The surface this minibinder covers is a patch of beta sheet, the end of a helix and the neighboring loops on a DUF503 domain-containing protein from Pseudomonadota. The strands present leucine, alanine and histidine side chains, with charged residues around them.

Target sequence: MPFSRIDNLPEGTLDADVWVAVVSLHLPEAQSLKGRRALVHPIVERAAKAGFAAADLSKGDRWQRAELAFAAVGRPGSGLKDRLSLFVDDLSRDPRLALLDVALEER

Starting binder, 91 residues: SEEQKEKLKEIIKKLMEQTDDEDFRKILENLLKDLESGKLTPEQVAQKVVRAIGSFPENENYLEQLLALGVIFPNLAPEVEKVYEKILEAQ

In silico complex, binder last:
């Protein structure tokens, strides 16, 4: 089968925007890798409730550092980038977190 | 208060000058932005600064600014004391 695309569909019905945010956090209260997980897990749950996929990308034994990815898919023009950006920016309101770096990228 | 906000800005800028740690500088830069925009209150930012100092206890040059935070924001004094002890232990 040489084609998997559907021809003649209405414009925009198969189009989707995909955005990814990669976020570095400092966790001053974390005292162990288990402690880091306890701080990250609620963030992942909040992302899911906001309609985002989330992944903990943290490496090694740096328990005061978390690396997270958030991804969103949506219709073109739905404000997807802004919703994701606002979600990430809102993380700094949590007194247990400090924002280090944010990279926001369309895929 | 506006006076607390201005003193806190000066403290953050001085800490940024004192630090050689890129992560600490990034944290301070983001906190300064949050303070200036009004996203966080001076009290919220000050608490985050105290906690951040506690994660970089090797540099005793932060002690002057740490203690100033406890004077400017008296409700943070217990946390300031805890961080002060961490810095002493790291020496």
């Amino acid at each position: 089968m040489p084609f998997s695309r559907i021809d003649n569909l209405p414009e925009g019905t198969l189009d989707a925007d995909v955005w990814v945010a990669v976020v570095s956090l400092h966790l001053p209260e974390a005292q162990s890798l288990k402690g880091r997980r306890a701080l990250v897990h609620p963030i992942v749950e909040r992302a899911a409730k906001a309609g985002f996929a989330a992944a903990d990308l943290s490496k090694g034994d740096r328990w005061q550092r978390a690396e997270l990815a958030f991804a969103a898919v949506g219709r073109p023009g739905s404000g997807l980038k802004d919703r994701l950006s606002l979600f990430v920016d809102d993380l700094s309101r949590d007194p247990r977190l400090a924002l280090l770096d944010v990279a926001l990228e369309e895929r | 208060s506006e006076e607390q906000k201005e003193k806190l800005k000066e403290i953050i800028k001085k800490l940024m000058e004192q630090t050689d740690d890129e992560d600490f500088r990034k944290i301070l830069e983001n906190l300064l932005k949050d303070l200036e925009s009004g996203k966080l209150t001076p009290e919220q930012v000050a608490q985050k600064v105290v906690r951040a100092i506690g994660s970089f206890p090797e540099n005793e040059n932060y002690l002057e600014q740490l203690l100033a935070l406890g004077v400017i924001f008296p409700n943070l004094a217990p946390e300031v004391e805890k961080v002060y002890e961490k810095i002493l232990e790291a020496q």

The binder meets this surface with its second and third helices and the loops beside them. Every structure and outcome here is computed, by comparing modelled interfaces, and none is measured. Each variant is made from the best design so far, called the parent sequence.

## Variant 1: D23E + S55T

The binder's Asp23, on helix 2, forms salt bridges with the target's Arg62 and Arg65 and rests against its Leu100. Ser55, on binder helix 3, hydrogen-bonds to target His26. Relative to the parent sequence, D23E + S55T greatly weakens the predicted association. No reliable binding arrangement emerges, and either substitution could be responsible.

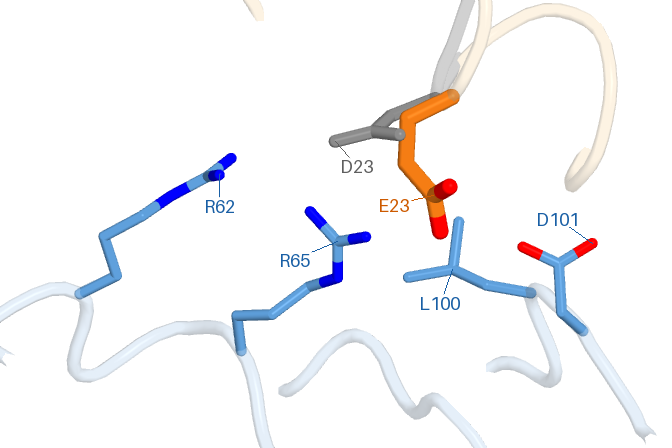
D23E overlaid on the parent's pose, with the old side chain in gray, the new one in orange, and target Arg62, Arg65, Leu100 and Asp101 in blue. Only one of the repeated predictions is pictured each time, with dashes for its possible hydrogen bonds; the text counts only contacts that most of the models share.

## Variant 2: D23E

D23E now comes alone, changing the residue that pairs with the target's arginines. According to the model, it likely diminishes binding severely. The binder again has no convincing placement. Glutamate keeps the charge but adds a methylene group, which suggests that length matters here.

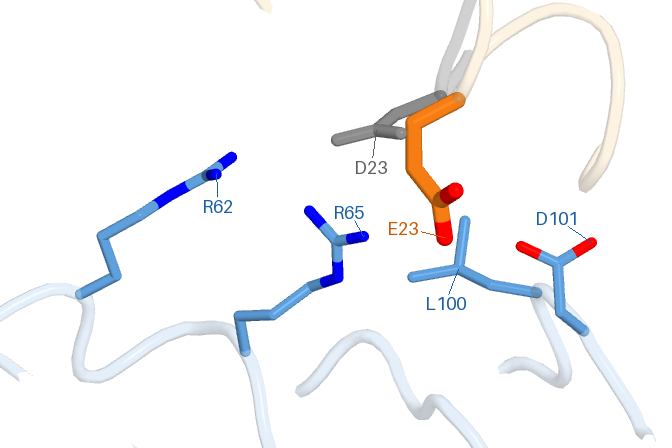
D23E overlaid on the parent's pose, beside target Arg62, Arg65, Leu100 and Asp101.

## Variant 3: M16L

Met16, on binder helix 1, makes no consistent contact with the target. In the M16L variant, predicted recognition improves over the parent sequence, and the substitution is carried forward. Leu16 has no regular target partner either, so the contacts do not explain the gain.

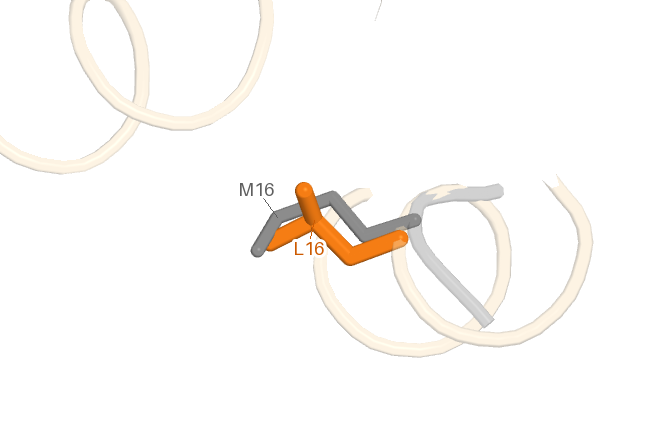
M16L, with no target residue near enough to show.

## Variant 4: D23H + R51D

In the new parent sequence, Asp23 touches target Arg65 and Leu100. Arg51, on binder helix 3, lies against target Pro28, pairs with Glu29 and hydrogen-bonds to the Pro95 backbone. Bearing D23H + R51D, the binder is expected to bind far less strongly. Its position becomes uncertain. Aspartate may repel target Glu29, though the loss of Asp23 could matter as much.

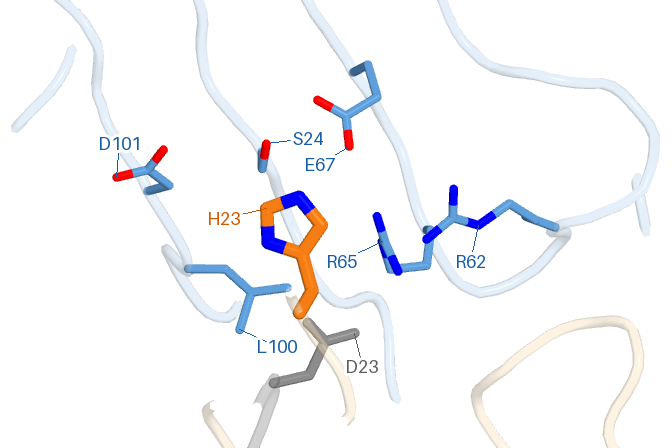
D23H among target residues including Arg62, Arg65, Glu67 and Leu100.

## Variant 5: D23N + K39M + K48R

Two binder lysines change along with Asp23. Lys39, in a loop, hydrogen-bonds to Asp89, Ser92 and Arg93 on the target's helix. Lys48, on helix 3, bonds to the target backbone at Ser92, Asp94 and Leu97.

Together the substitutions sharply weaken the modelled association, leaving no trustworthy contacts to inspect. Lysine's compact ammonium group suits the carbonyl oxygens exposed where a helix ends, and arginine's broad tip may fit them poorly, but its effect is not isolated.

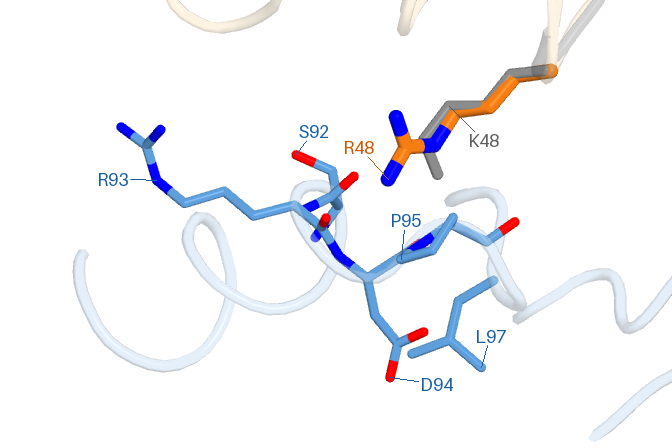
K48R superimposed on the parent's pose, near target Ser92, Asp94 and Leu97.

## Variant 6: L40K + K48W

The binder's loop residue Leu40 leans on target Arg93, while Lys48 holds the adjacent target backbone. The model indicates that L40K + K48W likely reduces binding a great deal, and it settles on no clear complex. Lys40 could bring like charge toward target Arg93, and tryptophan probably cannot reproduce the hydrogen bonds of Lys48.

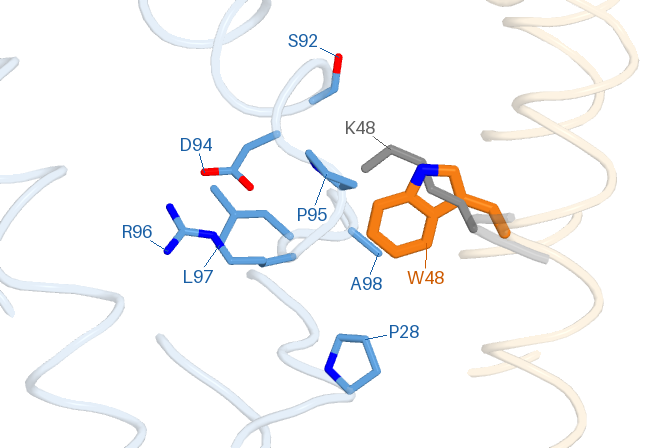
K48W with target residues including Ser92, Asp94, Pro95 and Leu97.

## Variant 7: K26F + I27L + L40Y

On binder helix 2, Lys26 touches target Leu100 and pairs with Asp101, while Ile27 sits against target His26, Ala98 and Leu100. The binder's Leu40 meets target Arg93. In this variant, computed recognition is much poorer than in the parent sequence. The docking is unreliable, so a lost salt bridge, altered packing and the added bulk of tyrosine all remain possible causes.

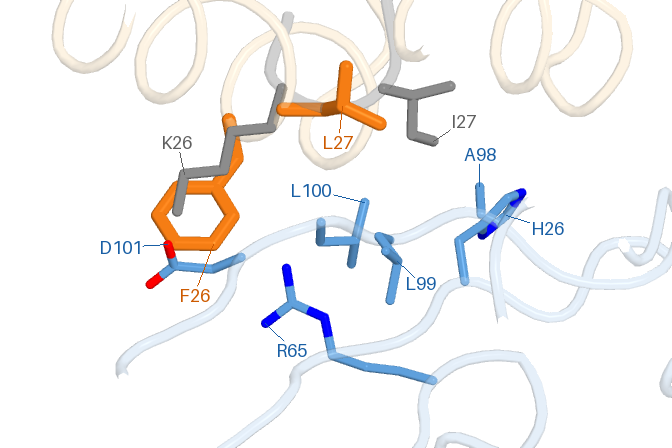
K26F and I27L with target residues including His26, Ala98, Leu100 and Asp101.

## Variant 8: R51K + N61E

The binder's Arg51 reaches target Pro28, Glu29 and Pro95, whereas Asn61, on helix 4, has no stable target contact. With R51K + N61E, the binder is predicted to bind more strongly, and both substitutions join the parent sequence.

Lys51 keeps the Pro28 packing and Glu29 salt bridge but drops the hydrogen bond to Pro95. Glu61 stays off the interface, while binder Ser55 and Phe56 gain packing against target Pro28 and His26, respectively. A slimmer cation may let this region settle closer, although neither substitution can be credited alone.

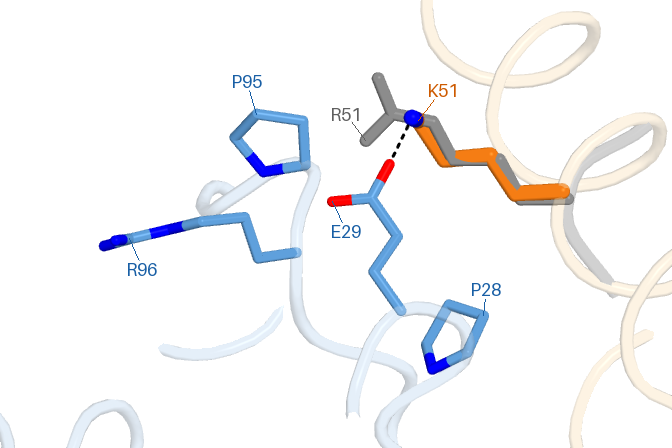
R51K beside target Pro28, Glu29, Pro95 and Arg96.

## Variant 9: E29K + L63A + E89A

The binder's Glu29, Leu63 and Glu89 lie on helices 2, 4 and 5, and none touches the target consistently. Replacing them strengthens the predicted association relative to the parent sequence, so all three substitutions are kept. The new residues also lack lasting target contacts. Binder Lys39 gains packing against target Asp89, but the contacts offer no direct explanation.

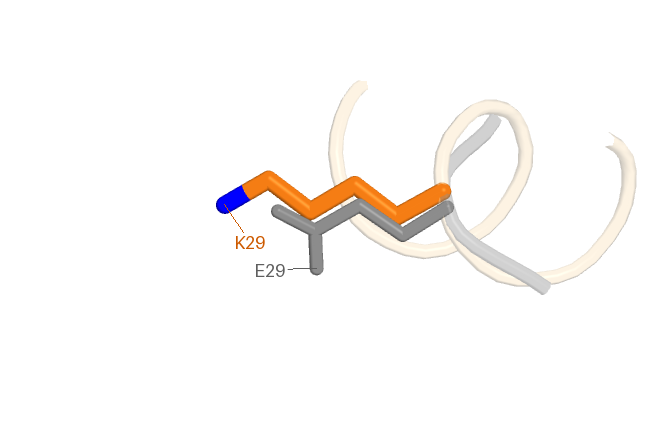
The binder's E29K, with no target residue within drawing range.

## Variant 10: N30A + L40S + K48L

Asn30, on binder helix 2, hydrogen-bonds to the target's strand backbone at Leu99 and Leu100. Binder Leu40 and Lys48 engage the end of the target's helix. Judging by the model, this combination likely cuts binding drastically. No dependable pose remains, plausibly because alanine and leucine side chains cannot hydrogen-bond to the target backbone.

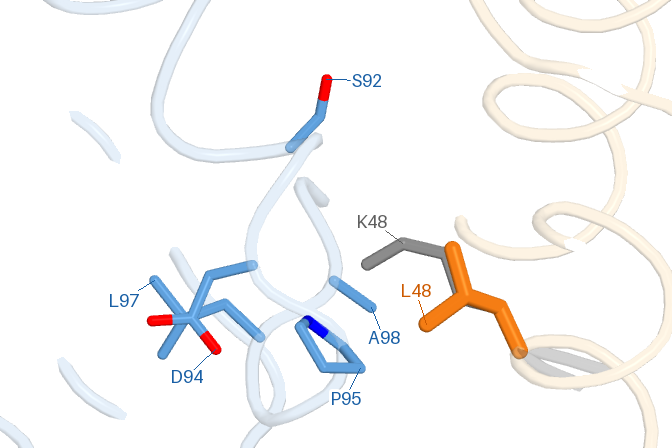
K48L placed on the parent's pose, near target Ser92, Asp94 and Leu97.

## Variant 11: S55V

The binder's Ser55 now both hydrogen-bonds to target His26 and nestles against Pro28. In the S55V variant, predicted recognition falls far below that of the parent sequence. The model cannot place the binder with confidence. Valine removes the hydroxyl and adds a branch, so the site seems to prefer something small and polar.

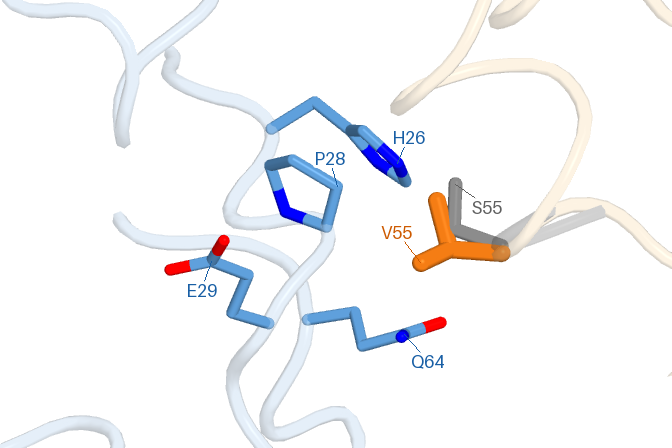
S55V overlaid on the parent's pose, with target His26, Pro28, Glu29 and Gln64.

## Variant 12: D23G + K48I

By now the binder's Asp23 only rests on target Leu100, while Lys48 retains its backbone hydrogen bonds. Carrying D23G + K48I, the binder is expected to bind much more weakly. Its orientation is unresolved. Glycine could loosen helix 2, and isoleucine has nothing to donate to the target's carbonyls.

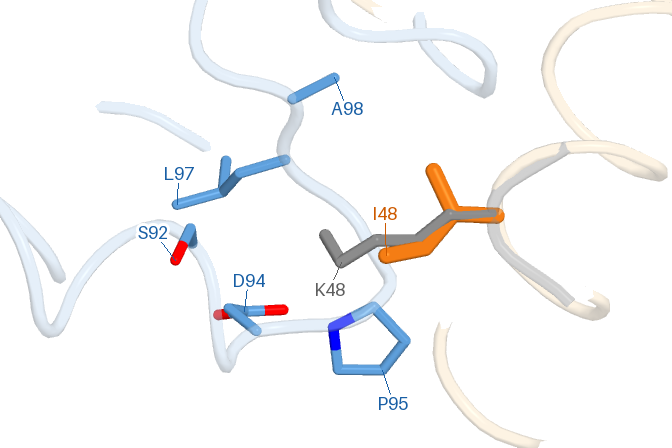
K48I superimposed on the parent's pose, near target Ser92, Asp94 and Leu97.

## Variant 13: K48D + K51L

The binder's Lys48 bonds to the target backbone, and Lys51 lies against target Pro28 and Pro95 while pairing with Glu29. Compared with the parent sequence, K48D + K51L greatly weakens the computed association. No credible complex results. Aspartate would likely repel the carbonyl oxygens, and leucine cannot form the salt bridge.

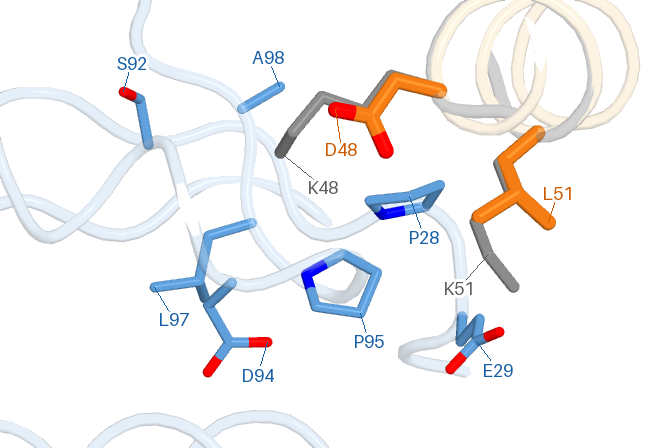
K48D and K51L on the parent's pose, with target residues including Pro28, Glu29, Ser92 and Asp94.

## Variant 14: N30A

This time binder Asn30, which bonds to the backbone of target Leu99 and Leu100, changes alone. From what the model says, N30A likely diminishes binding steeply. Removing this amide is enough to leave the pose in doubt, suggesting that its hydrogen bonds anchor helix 2 to the target's strand.

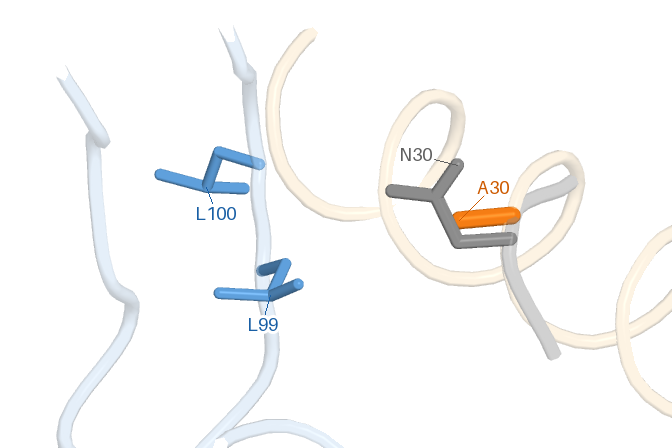
N30A beside target Leu99 and Leu100.

## Variant 15: L40Q + K48L + F56G

The binder's loop residues Leu40 and Phe56 touch target Arg93 and His26, respectively, and Lys48 bonds to the target backbone. In this variant, modelled recognition is far poorer than in the parent sequence. There is no well-defined arrangement. Lost packing may add to the loss of Lys48, but the effects cannot be separated.

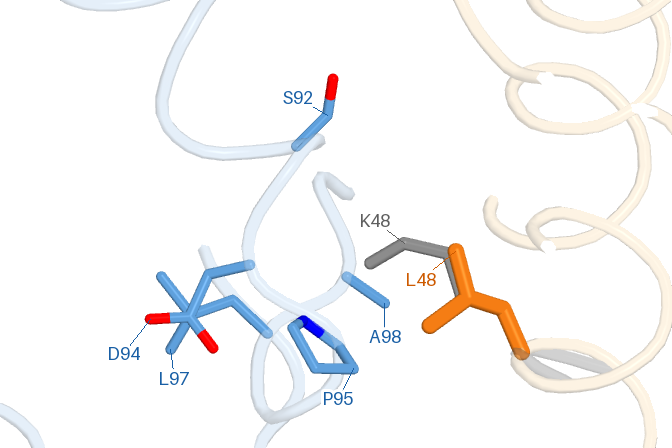
K48L overlaid on the parent's pose, with target Ser92, Asp94, Pro95, Leu97 and Ala98.

## Variant 16: D23W + D34N

On binder helix 2, Asp23 contacts target Leu100 and Asp34 only grazes target Ser92. With D23W + D34N, the binder is predicted to bind far less strongly.

It adopts a different pose, in which Trp23 presses against target Ser24, Arg65 and Leu100 and hydrogen-bonds to Glu67, while Asn34 brushes target Asp101. The large ring may win its local contacts at the expense of the overall fit.

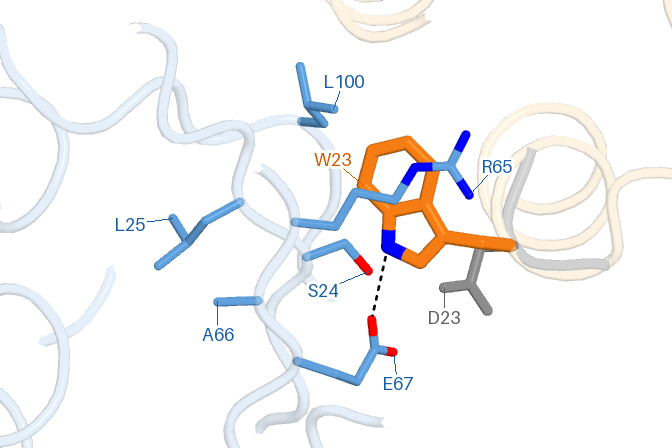
D23W with the parent binder laid onto the new pose, near target Ser24, Arg65, Glu67 and Leu100.

## Variant 17: N30L + S55H

The binder's Asn30 and Ser55 hydrogen-bond to the target's strand backbone and His26, respectively. Against the parent sequence, N30L + S55H severely weakens the predicted association. The new contacts cannot be read reliably. Leucine is close to asparagine in size but lacks its amide, and histidine may be too large for serine's place.

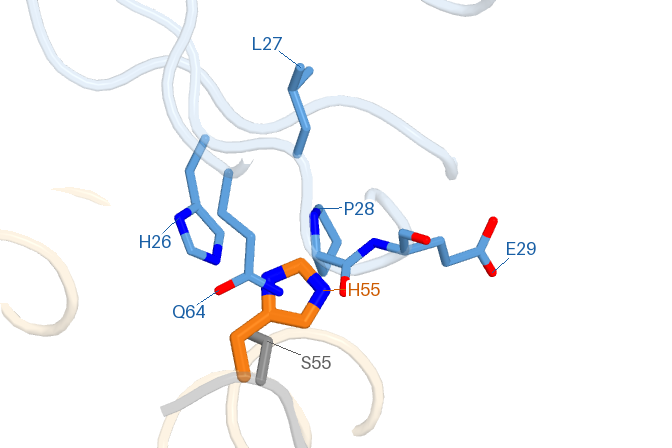
S55H placed on the parent's pose, near target His26, Pro28 and Glu29.

## Variant 18: K51F

The binder's Lys51 touches target Pro28 and Pro95 and offers its charge to Glu29. The model suggests that K51F likely diminishes binding, though less drastically than the other setbacks. Phe51 still meets Pro28 but loses the salt bridge and the Pro95 contact. A nonpolar ring apparently does only part of lysine's job.

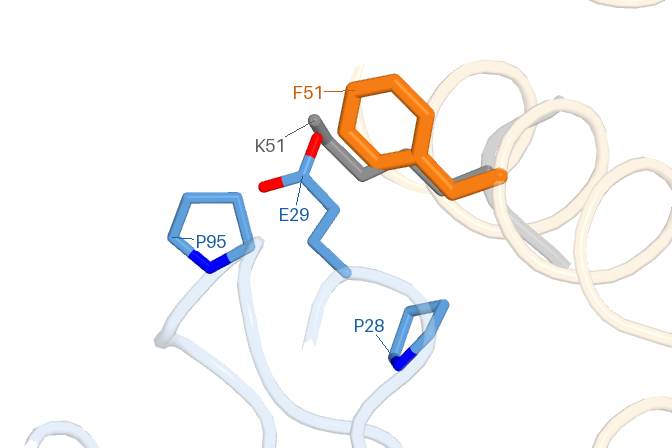
K51F beside target Pro28, Glu29 and Pro95.

## Variant 19: N30V + K39N

The binder's Asn30 holds the target's strand backbone, and Lys39 engages target Asp89, Ser92 and Arg93. Bearing N30V + K39N, the binder is expected to bind much less strongly.

Val30 rests on target Leu100 without hydrogen bonding, and Asn39 only skims Ser92 and Arg93. Binder Lys26, Ile27 and Ser55 also lose packing against target Asp101, Ala98 and Pro28, respectively. Losing the polar anchors seems to loosen the wider interface.

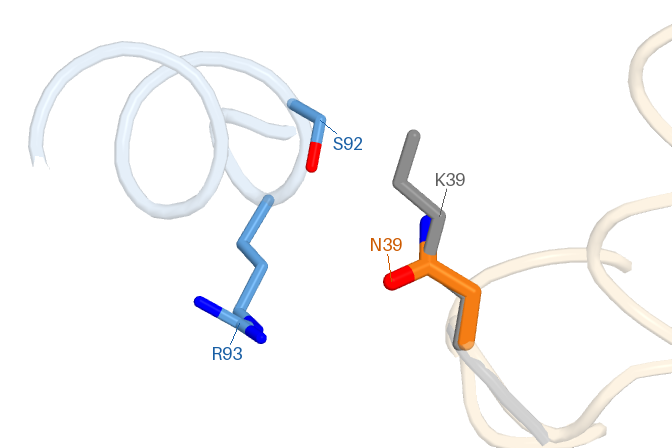
K39N with the parent binder laid onto the new pose, beside target Ser92 and Arg93.

## What the target asks of a binder

The best design is variant 9, which carries M16L + E29K + R51K + N61E + L63A + E89A. Its predicted interface ranks far above the starting one, though confidence in it is only moderate.

Final sequence: SEEQKEKLKEIIKKLLEQTDDEDFRKILKNLLKDLESGKLTPEQVAQKVVKAIGSFPENEEYAEQLLALGVIFPNLAPEVEKVYEKILAAQ

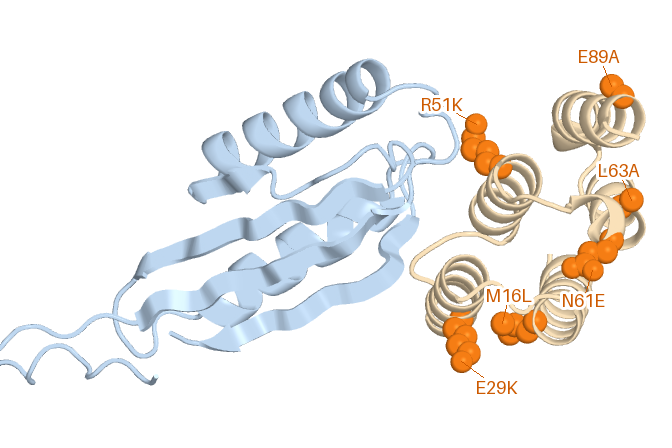
The final complex, with the target in pale blue, the binder in pale orange and side chains that differ from the start as orange spheres.

Of the retained substitutions, only R51K lies in the interface, and it preserves the charge. The predictions thus favor keeping the contact chemistry while varying positions outside it.

On the binder, single substitutions support a short aspartate at position 23, an asparagine at 30 for the target's strand backbone, and a small hydroxyl-bearing serine at 55 for target His26. They also favor a flexible cation at 51, able to lie against target Pro28 and reach Glu29.

Lys48 appears to suit the backbone at the end of the target's helix: every variant replacing it fares far worse, although all carry other changes. Support is similarly indirect for Lys26 and Lys39 as polar partners, and for Ile27, Leu40 and Phe56 as nonpolar packing residues.

The predictions disfavor extra bulk at binder positions 23 and 55, and nonpolar replacements for side chains that supply hydrogen bonds or salt bridges. They favor closely sized polar groups that meet the target's exposed backbone, arranged around a modest patch of hydrophobic packing.